The starting design is a 119-residue nanobody (VHH) modelled against the Barwin domain of pro-hevein from Hevea brasiliensis.

Target sequence: GSASNVLATYHLYNSQDHGWDLNAASAYCSTWDANKPYSWRSKYGWTAFCGPVGAHGQSSCGKCLSVTNTGTGAKTTVRIVDQCSNGGLDLDVNVFRQLDTDGKGYERGHITVNYQFVDCGD

Starting binder sequence: QLQLVESGGGLVQPGGSLRLSCEASGFTSSINYMGWYRQAPGKQRELVAFINTFGNTGYADSVKGRFTISRDNAKNTVYLQMNSLRPEDTAIYYCAAKVTVDGTKVEYWGKGTPVTVSS

All structures and effects on binding here are computed predictions, not laboratory measurements. Residues are numbered sequentially along each chain, with no antibody numbering scheme.

In the binder's CDR1, N32 and Y33 rest against target H11. In CDR2, F50, N52, F54 and N56 cover target Y10, L12, N14, H18 and A24. In CDR3, K98 and K105 form salt bridges with target D90 and D82 respectively, while T104 lies along the target loop Q83 to S85. Framework L47 meets target Y106 and E107, and binder E46 and D61 sit near the like charge of that glutamate.

## Variant 1: T104S

The T104S variant's engagement with the target likely fades. Threonine lies against target Q83, C84 and S85, whereas serine touches and hydrogen-bonds only Q83. Binder N52 also loses its bond to the target L12 backbone. The threonine methyl group probably helps seat CDR3 on the loop, and T104 stays.

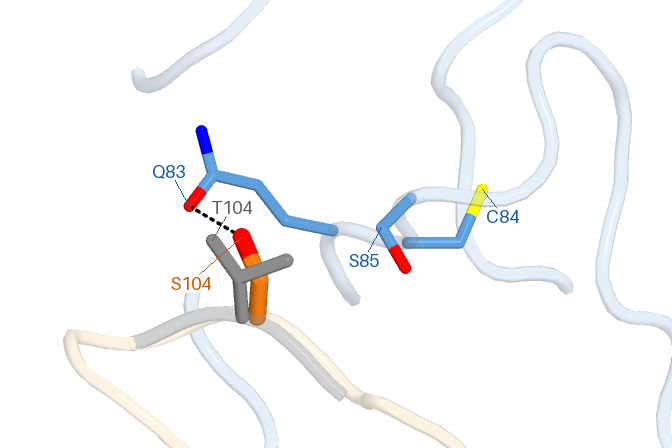
T104S beside target Q83, C84 and S85, with the old side chain gray, the new one orange and target residues blue. Throughout, dashed lines are the polar contacts of just the one model drawn; the discussion ignores those that don't recur across predictions.

## Variant 2: K105H

The K105H variant is likely to bind slightly less avidly than the running best. Histidine hydrogen-bonds to target D82 and D90 and reaches Y13 and C84, but gives up the D82 salt bridge and the bond to the target S26 backbone. Binder K98 also loses its hold on target H11. The new contacts apparently fall just short of compensating, so K105 stays.

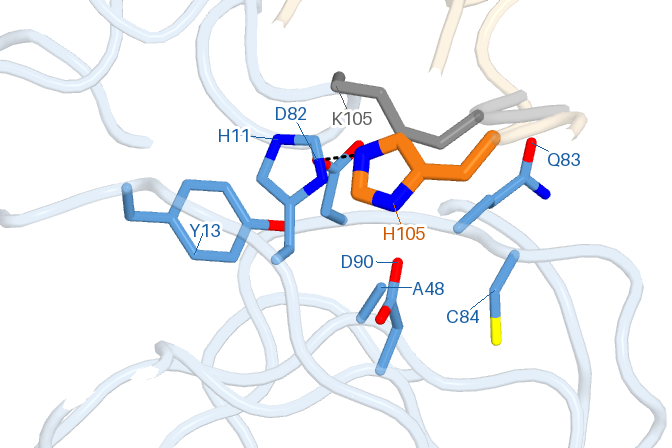
K105H among target H11, Y13, D82, Q83, C84 and D90.

## Variant 3: Y33T and K98H

The Y33T/K98H mutant looks like a large step backward in predicted binding. Both original side chains touch target H11, and K98 also pairs with target D90. The variant cannot be placed on the target reliably, so there are no new contacts to read. Losing the salt bridge is a plausible cause, but neither mutation is isolated. Both are dropped.

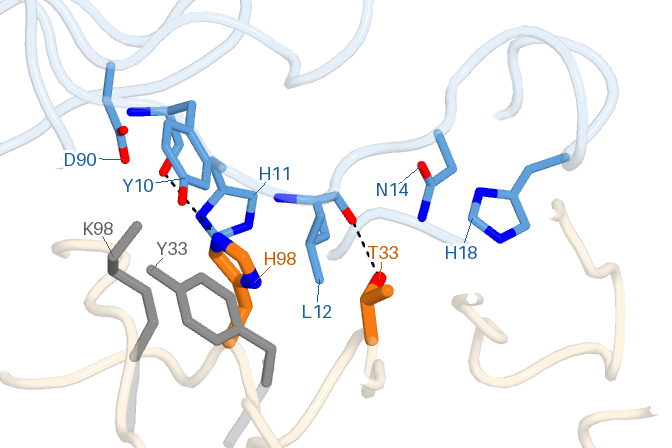
Y33T and K98H with target Y10, H11, L12 and D90.

## Variant 4: F54L and T100R

As for F54L with T100R, the binder is predicted to end up binding worse. Leucine keeps the contact with target H18 but misses A24. Arginine turns a glancing contact with target S26 into a hydrogen bond to its backbone, and forms a salt bridge with target D82.

Elsewhere, binder D61 pairs with target R97, while binder N32 and Y33 come away from target H11. Added salt bridges evidently do not guarantee a gain when packing is lost. Neither mutation is kept.

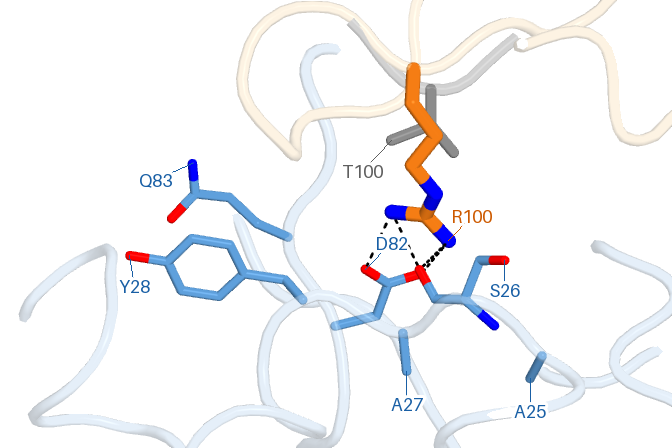
T100R near target A25, S26, A27, Y28, D82 and Q83.

## Variant 5: N32D and Y33E

Relative to the running best, N32D with Y33E makes a better binder in the prediction. Where tyrosine only leans on target H11, glutamate hydrogen-bonds to it, touches target L12 and bonds to the L12 backbone. D32 merely grazes target H11 and S26, and the binder G103 backbone gains a bond to target Q83.

A flexible polar side chain at 33 seems to suit this strand edge, though the credit cannot be divided between the mutations. Both enter the running best.

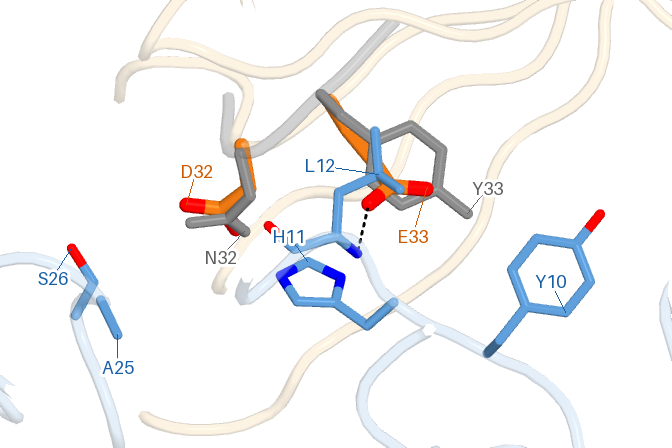
N32D and Y33E with target Y10, H11, L12, A25 and S26.

## Variant 6: D32Y and T104P

As a variant of the running best, D32Y/T104P is predicted to be a far weaker binder. No dependable pose emerges. Proline replaces a threonine that fits target Q83 to S85 and may distort the neighbouring backbone, while tyrosine adds bulk near target H11 and S26. Either could be responsible, and both are discarded.

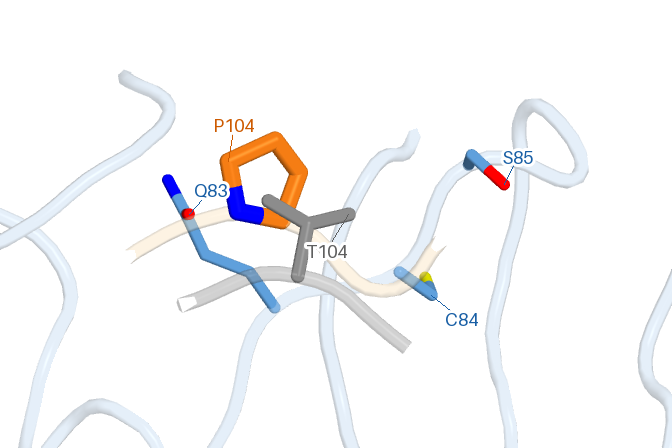
T104P beside target Q83, C84 and S85.

## Variant 7: E33R

The E33R variant's engagement with the target likely remains steady. Arginine still touches target L12 but loses glutamate's hydrogen bonds to target H11 and the L12 backbone. The contacts do not explain why this costs so little, but the result suggests that position 33 needs no negative charge. E33 remains in the running best.

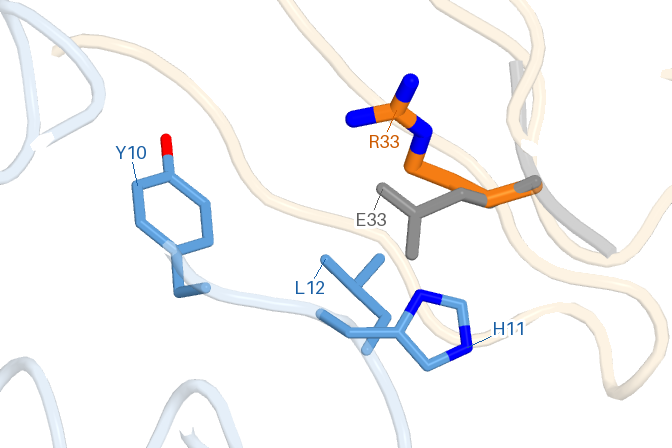
E33R beside target Y10, H11 and L12.

## Variant 8: N56S

The N56S variant is likely to bind about as well as the running best. Asparagine rests on target N14 and hydrogen-bonds to H18, while the shorter serine bonds to N14 instead. One small polar group seems able to stand in for another here. The mutation is not carried forward.

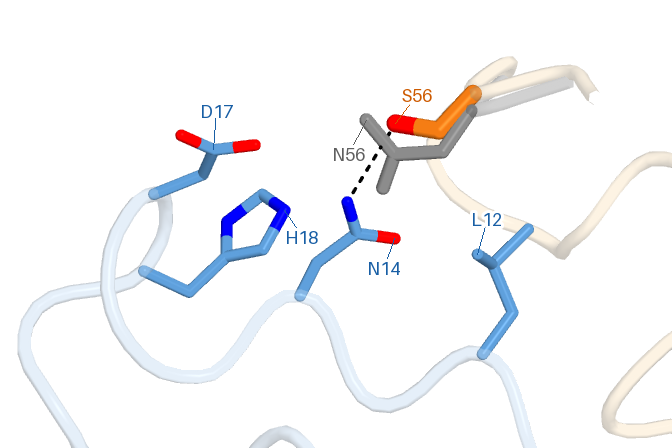
N56S with target L12, N14, D17 and H18.

## Variant 9: I51L and V106Y

Honestly, the I51L/V106Y mutant looks like a wash in the prediction. Either side chain at 51 only brushes target L12. The binder's new tyrosine settles against target S85, which valine hardly reaches, but binder N52 loses its bond to target N14 and CDR3 loosens around target Q83. These changes may cancel, and neither mutation is kept.

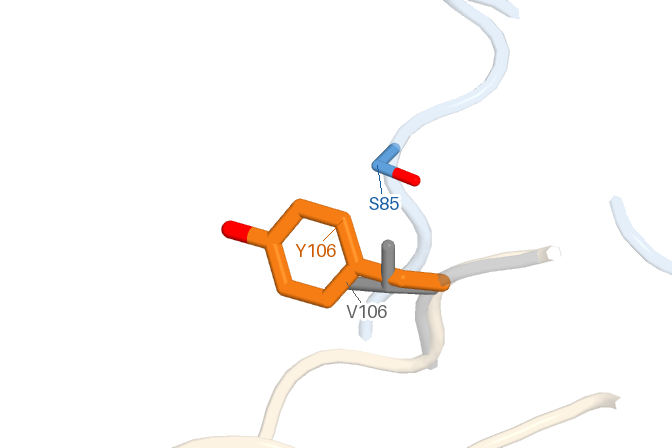
Binder V106Y beside target S85.

## Variant 10: D102Q

As for D102Q, the binder is expected to bind about as well as before. Aspartate only skims target Q83, and glutamine makes no lasting contact. The position is probably too peripheral for its charge to matter much. D102 stays.

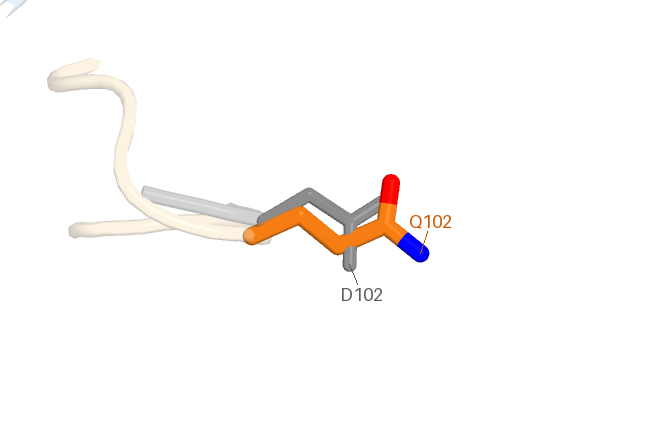
D102Q, with no target residue close enough to be drawn.

## Variant 11: E33Q

Relative to the running best, E33Q is predicted to make a slightly better binder. Glutamine keeps the same packing against target H11 and L12 and the same hydrogen bonds, so the contacts do not account for the gain. A neutral amide may be less costly than a carboxylate to take out of water. Q33 joins D32 in the running best.

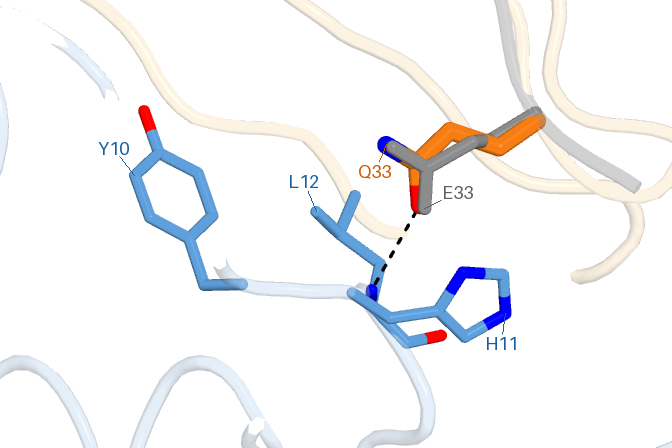
E33Q beside target Y10, H11 and L12.

## Variant 12: Q33Y and T104A

As a variant of the running best, Q33Y/T104A is a weaker binder in the model. Tyrosine still covers target H11 and L12 but trades its hydrogen bonds with them for one to the target Y10 backbone. Alanine loses threonine's bond to target Q83 and its contact with S85. Both sites may contribute, in line with variants 1 and 5, and both mutations are dropped.

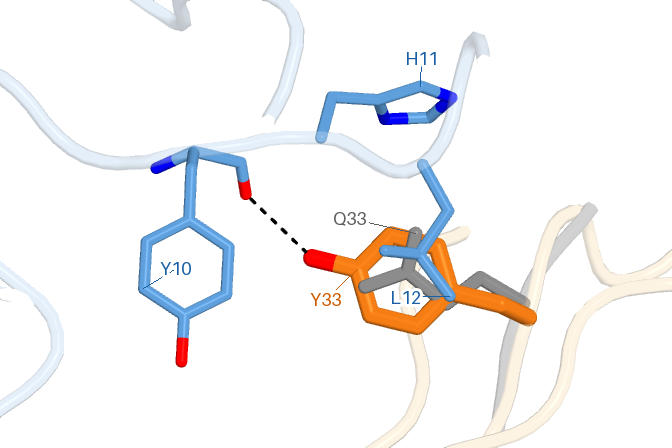
Q33Y beside target Y10, H11 and L12.

## Variant 13: N56Y

The N56Y variant's engagement with the target likely fades. The ring spreads over target N14, D17 and H18, but the hydrogen bond to H18 disappears. Since serine is tolerated, this polar patch seems to prefer a small hydrogen-bonding partner to a broad aromatic surface. N56 stays.

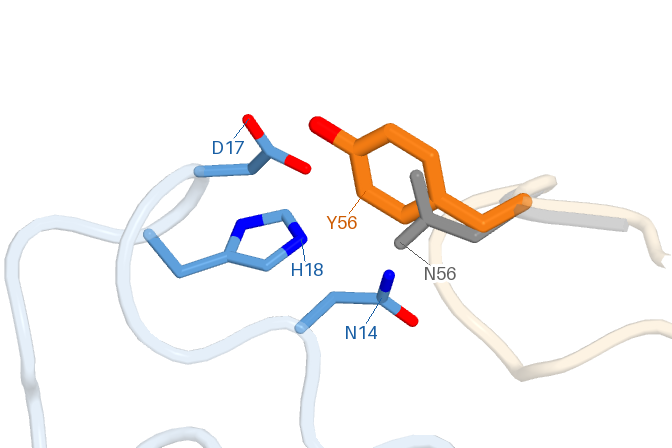
N56Y with target N14, D17 and H18.

## Variant 14: K105L

The K105L variant is likely to bind a little less avidly than the running best. Leucine preserves the packing against target H11 and D82 and the main-chain bonds to target Q83 and S85. It cannot form the D82 salt bridge or lysine's bond to the target S26 backbone. As with histidine, the small penalty suggests that packing and backbone pairing do much of the work. K105 is retained.

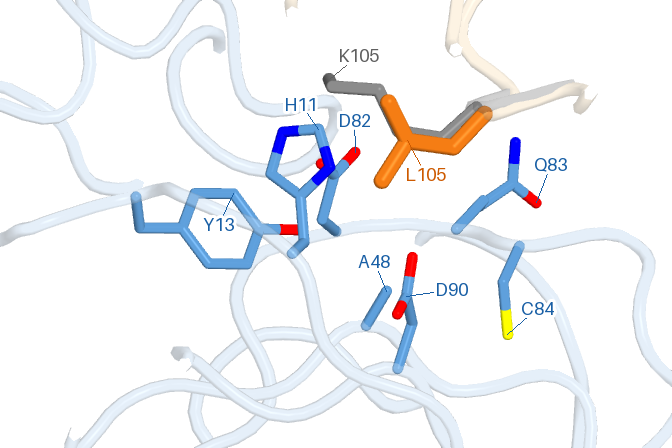
K105L among target H11, Y13, D82, Q83, C84 and D90.

## Variant 15: D32Y and F50W

The D32Y/F50W mutant looks like a major step backward in computed binding. F50 normally nestles among target Y10, L12 and Y106, where tryptophan may be too large, but the variant gives no trustworthy pose to check. D32Y, which replaces a lightly touching aspartate, also appears in variant 6 and is equally suspect. Neither mutation is kept.

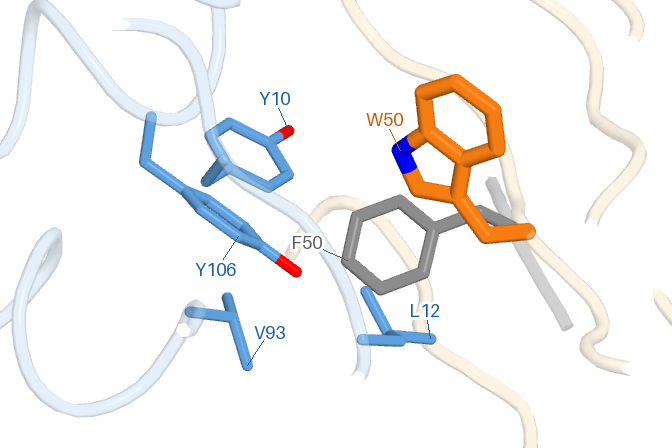
F50W among target Y10, L12, V93 and Y106.

## Variant 16: T100P

As for T100P, the binder is predicted to end up binding slightly worse. Threonine's faint contact with target S26 vanishes. Binder K105 gains a bond to the target A25 backbone but stops touching target H11, hinting that proline subtly reshapes CDR3. T100 stays.

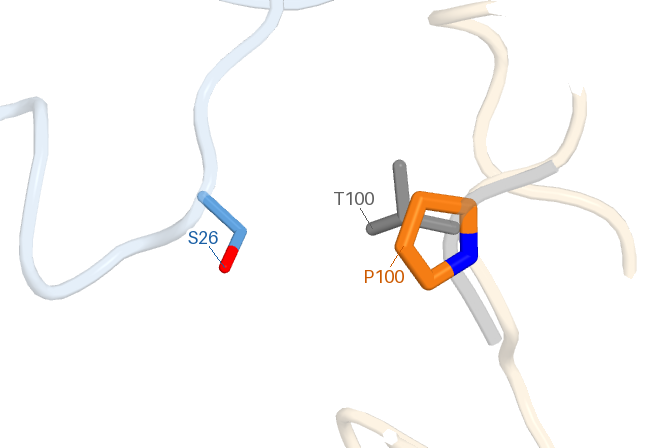
T100P near target S26.

## Variant 17: K98N and T104Q

Relative to the running best, K98N with T104Q is expected to make a far poorer binder. The model finds no convincing placement. Short, neutral asparagine is unlikely to replace lysine's links to target Y10, H11 and D90, and glutamine may fit target Q83 to S85 less neatly than threonine. The effects cannot be separated, and both mutations are discarded.

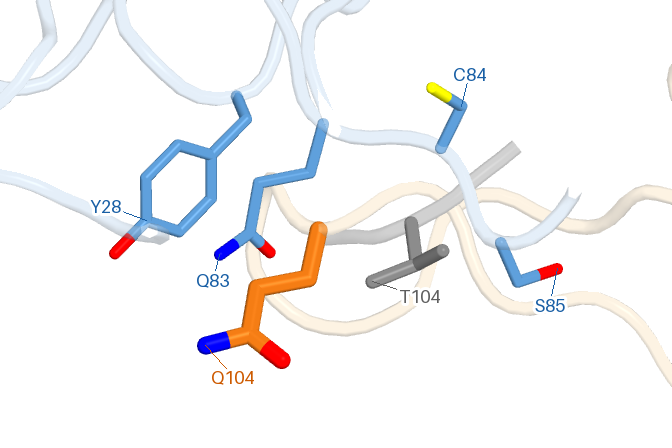
T104Q with target Y28, Q83, C84 and S85.

## Variant 18: V99A

As a variant of the running best, V99A is predicted to be a slightly stronger binder. Neither valine nor alanine touches the target consistently, so the contacts offer no explanation. A smaller side chain might help CDR3 settle around neighbouring K98. A99 enters the running best.

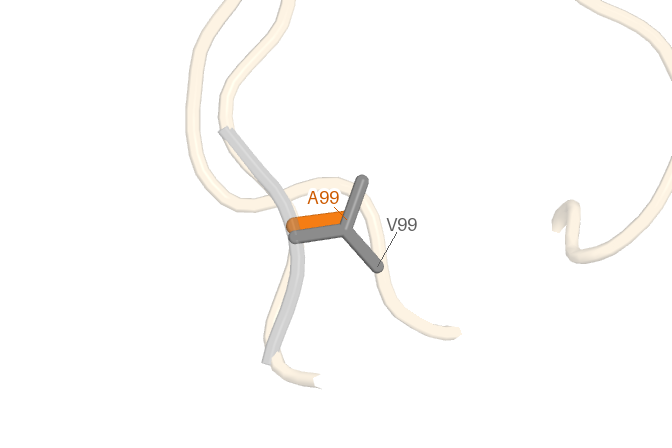
V99A, with no target residue close enough to be drawn.

## Variant 19: F54H and K105T

The F54H/K105T variant's engagement with the target likely fades sharply. Histidine keeps target H18 but loses A24, as leucine does in variant 4. Threonine retains target H11 and S85 but loses D82, S26 and the backbone pairing with Q83. Binder Q33 also leaves target H11.

The milder K105H and K105L both keep the Q83 pairing and D82 packing, so these losses may matter, though F54H could share the blame. Both mutations are dropped.

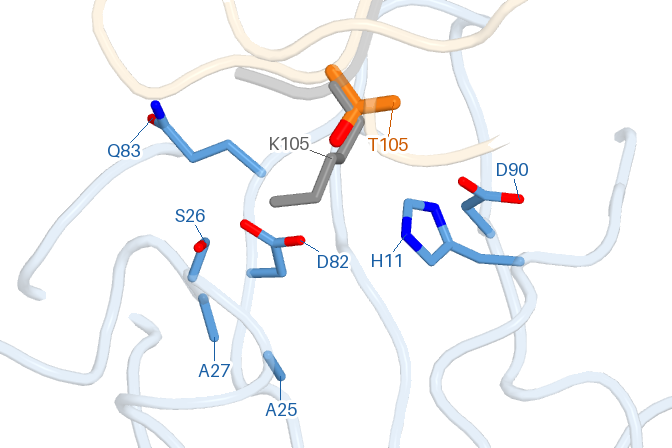
K105T among target H11, S26, D82, Q83 and D90.

## The resulting design

The overall best is variant 18, which carries N32D, Y33Q and V99A relative to the start and is predicted to bind far better.

Final binder sequence: QLQLVESGGGLVQPGGSLRLSCEASGFTSSIDQMGWYRQAPGKQRELVAFINTFGNTGYADSVKGRFTISRDNAKNTVYLQMNSLRPEDTAIYYCAAKATVDGTKVEYWGKGTPVTVSS

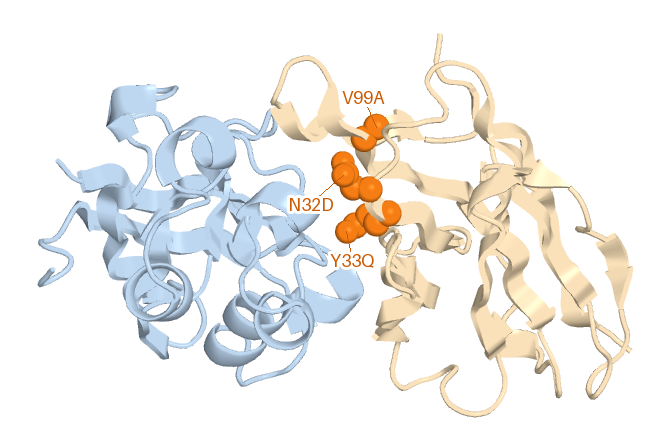
The whole final complex, with the target pale blue, the binder pale orange and the side chains of N32D, Y33Q and V99A as orange spheres.

## What this target wants

The predictions favor a binder that surrounds target H11 and L12 and pairs its CDR3 backbone with target Q83 to S85. In CDR3, they favor lysine at 98 facing target D90, threonine at 104 along the loop, and lysine at 105 facing target D82. The charge at 105 seems a modest benefit, while the case for K98 rests on double mutants. Alanine at 99 helps slightly without steady contact.

In CDR1, glutamine at 33 alongside aspartate at 32 fares best, with glutamate and arginine at 33 close behind. In CDR2, the predictions favor small hydrogen-bonding residues at 56 and, on paired mutations only, phenylalanine at 50 and 54. Binder L47 and N52 also carry contacts but are never varied.

The predictions argue against shrinking T104, an aromatic ring at 56 and, mildly, proline at 100. The largest predicted losses come from pairs that replace K98, put tyrosine at 32 alongside T104P or F50W, or combine F54H with K105T.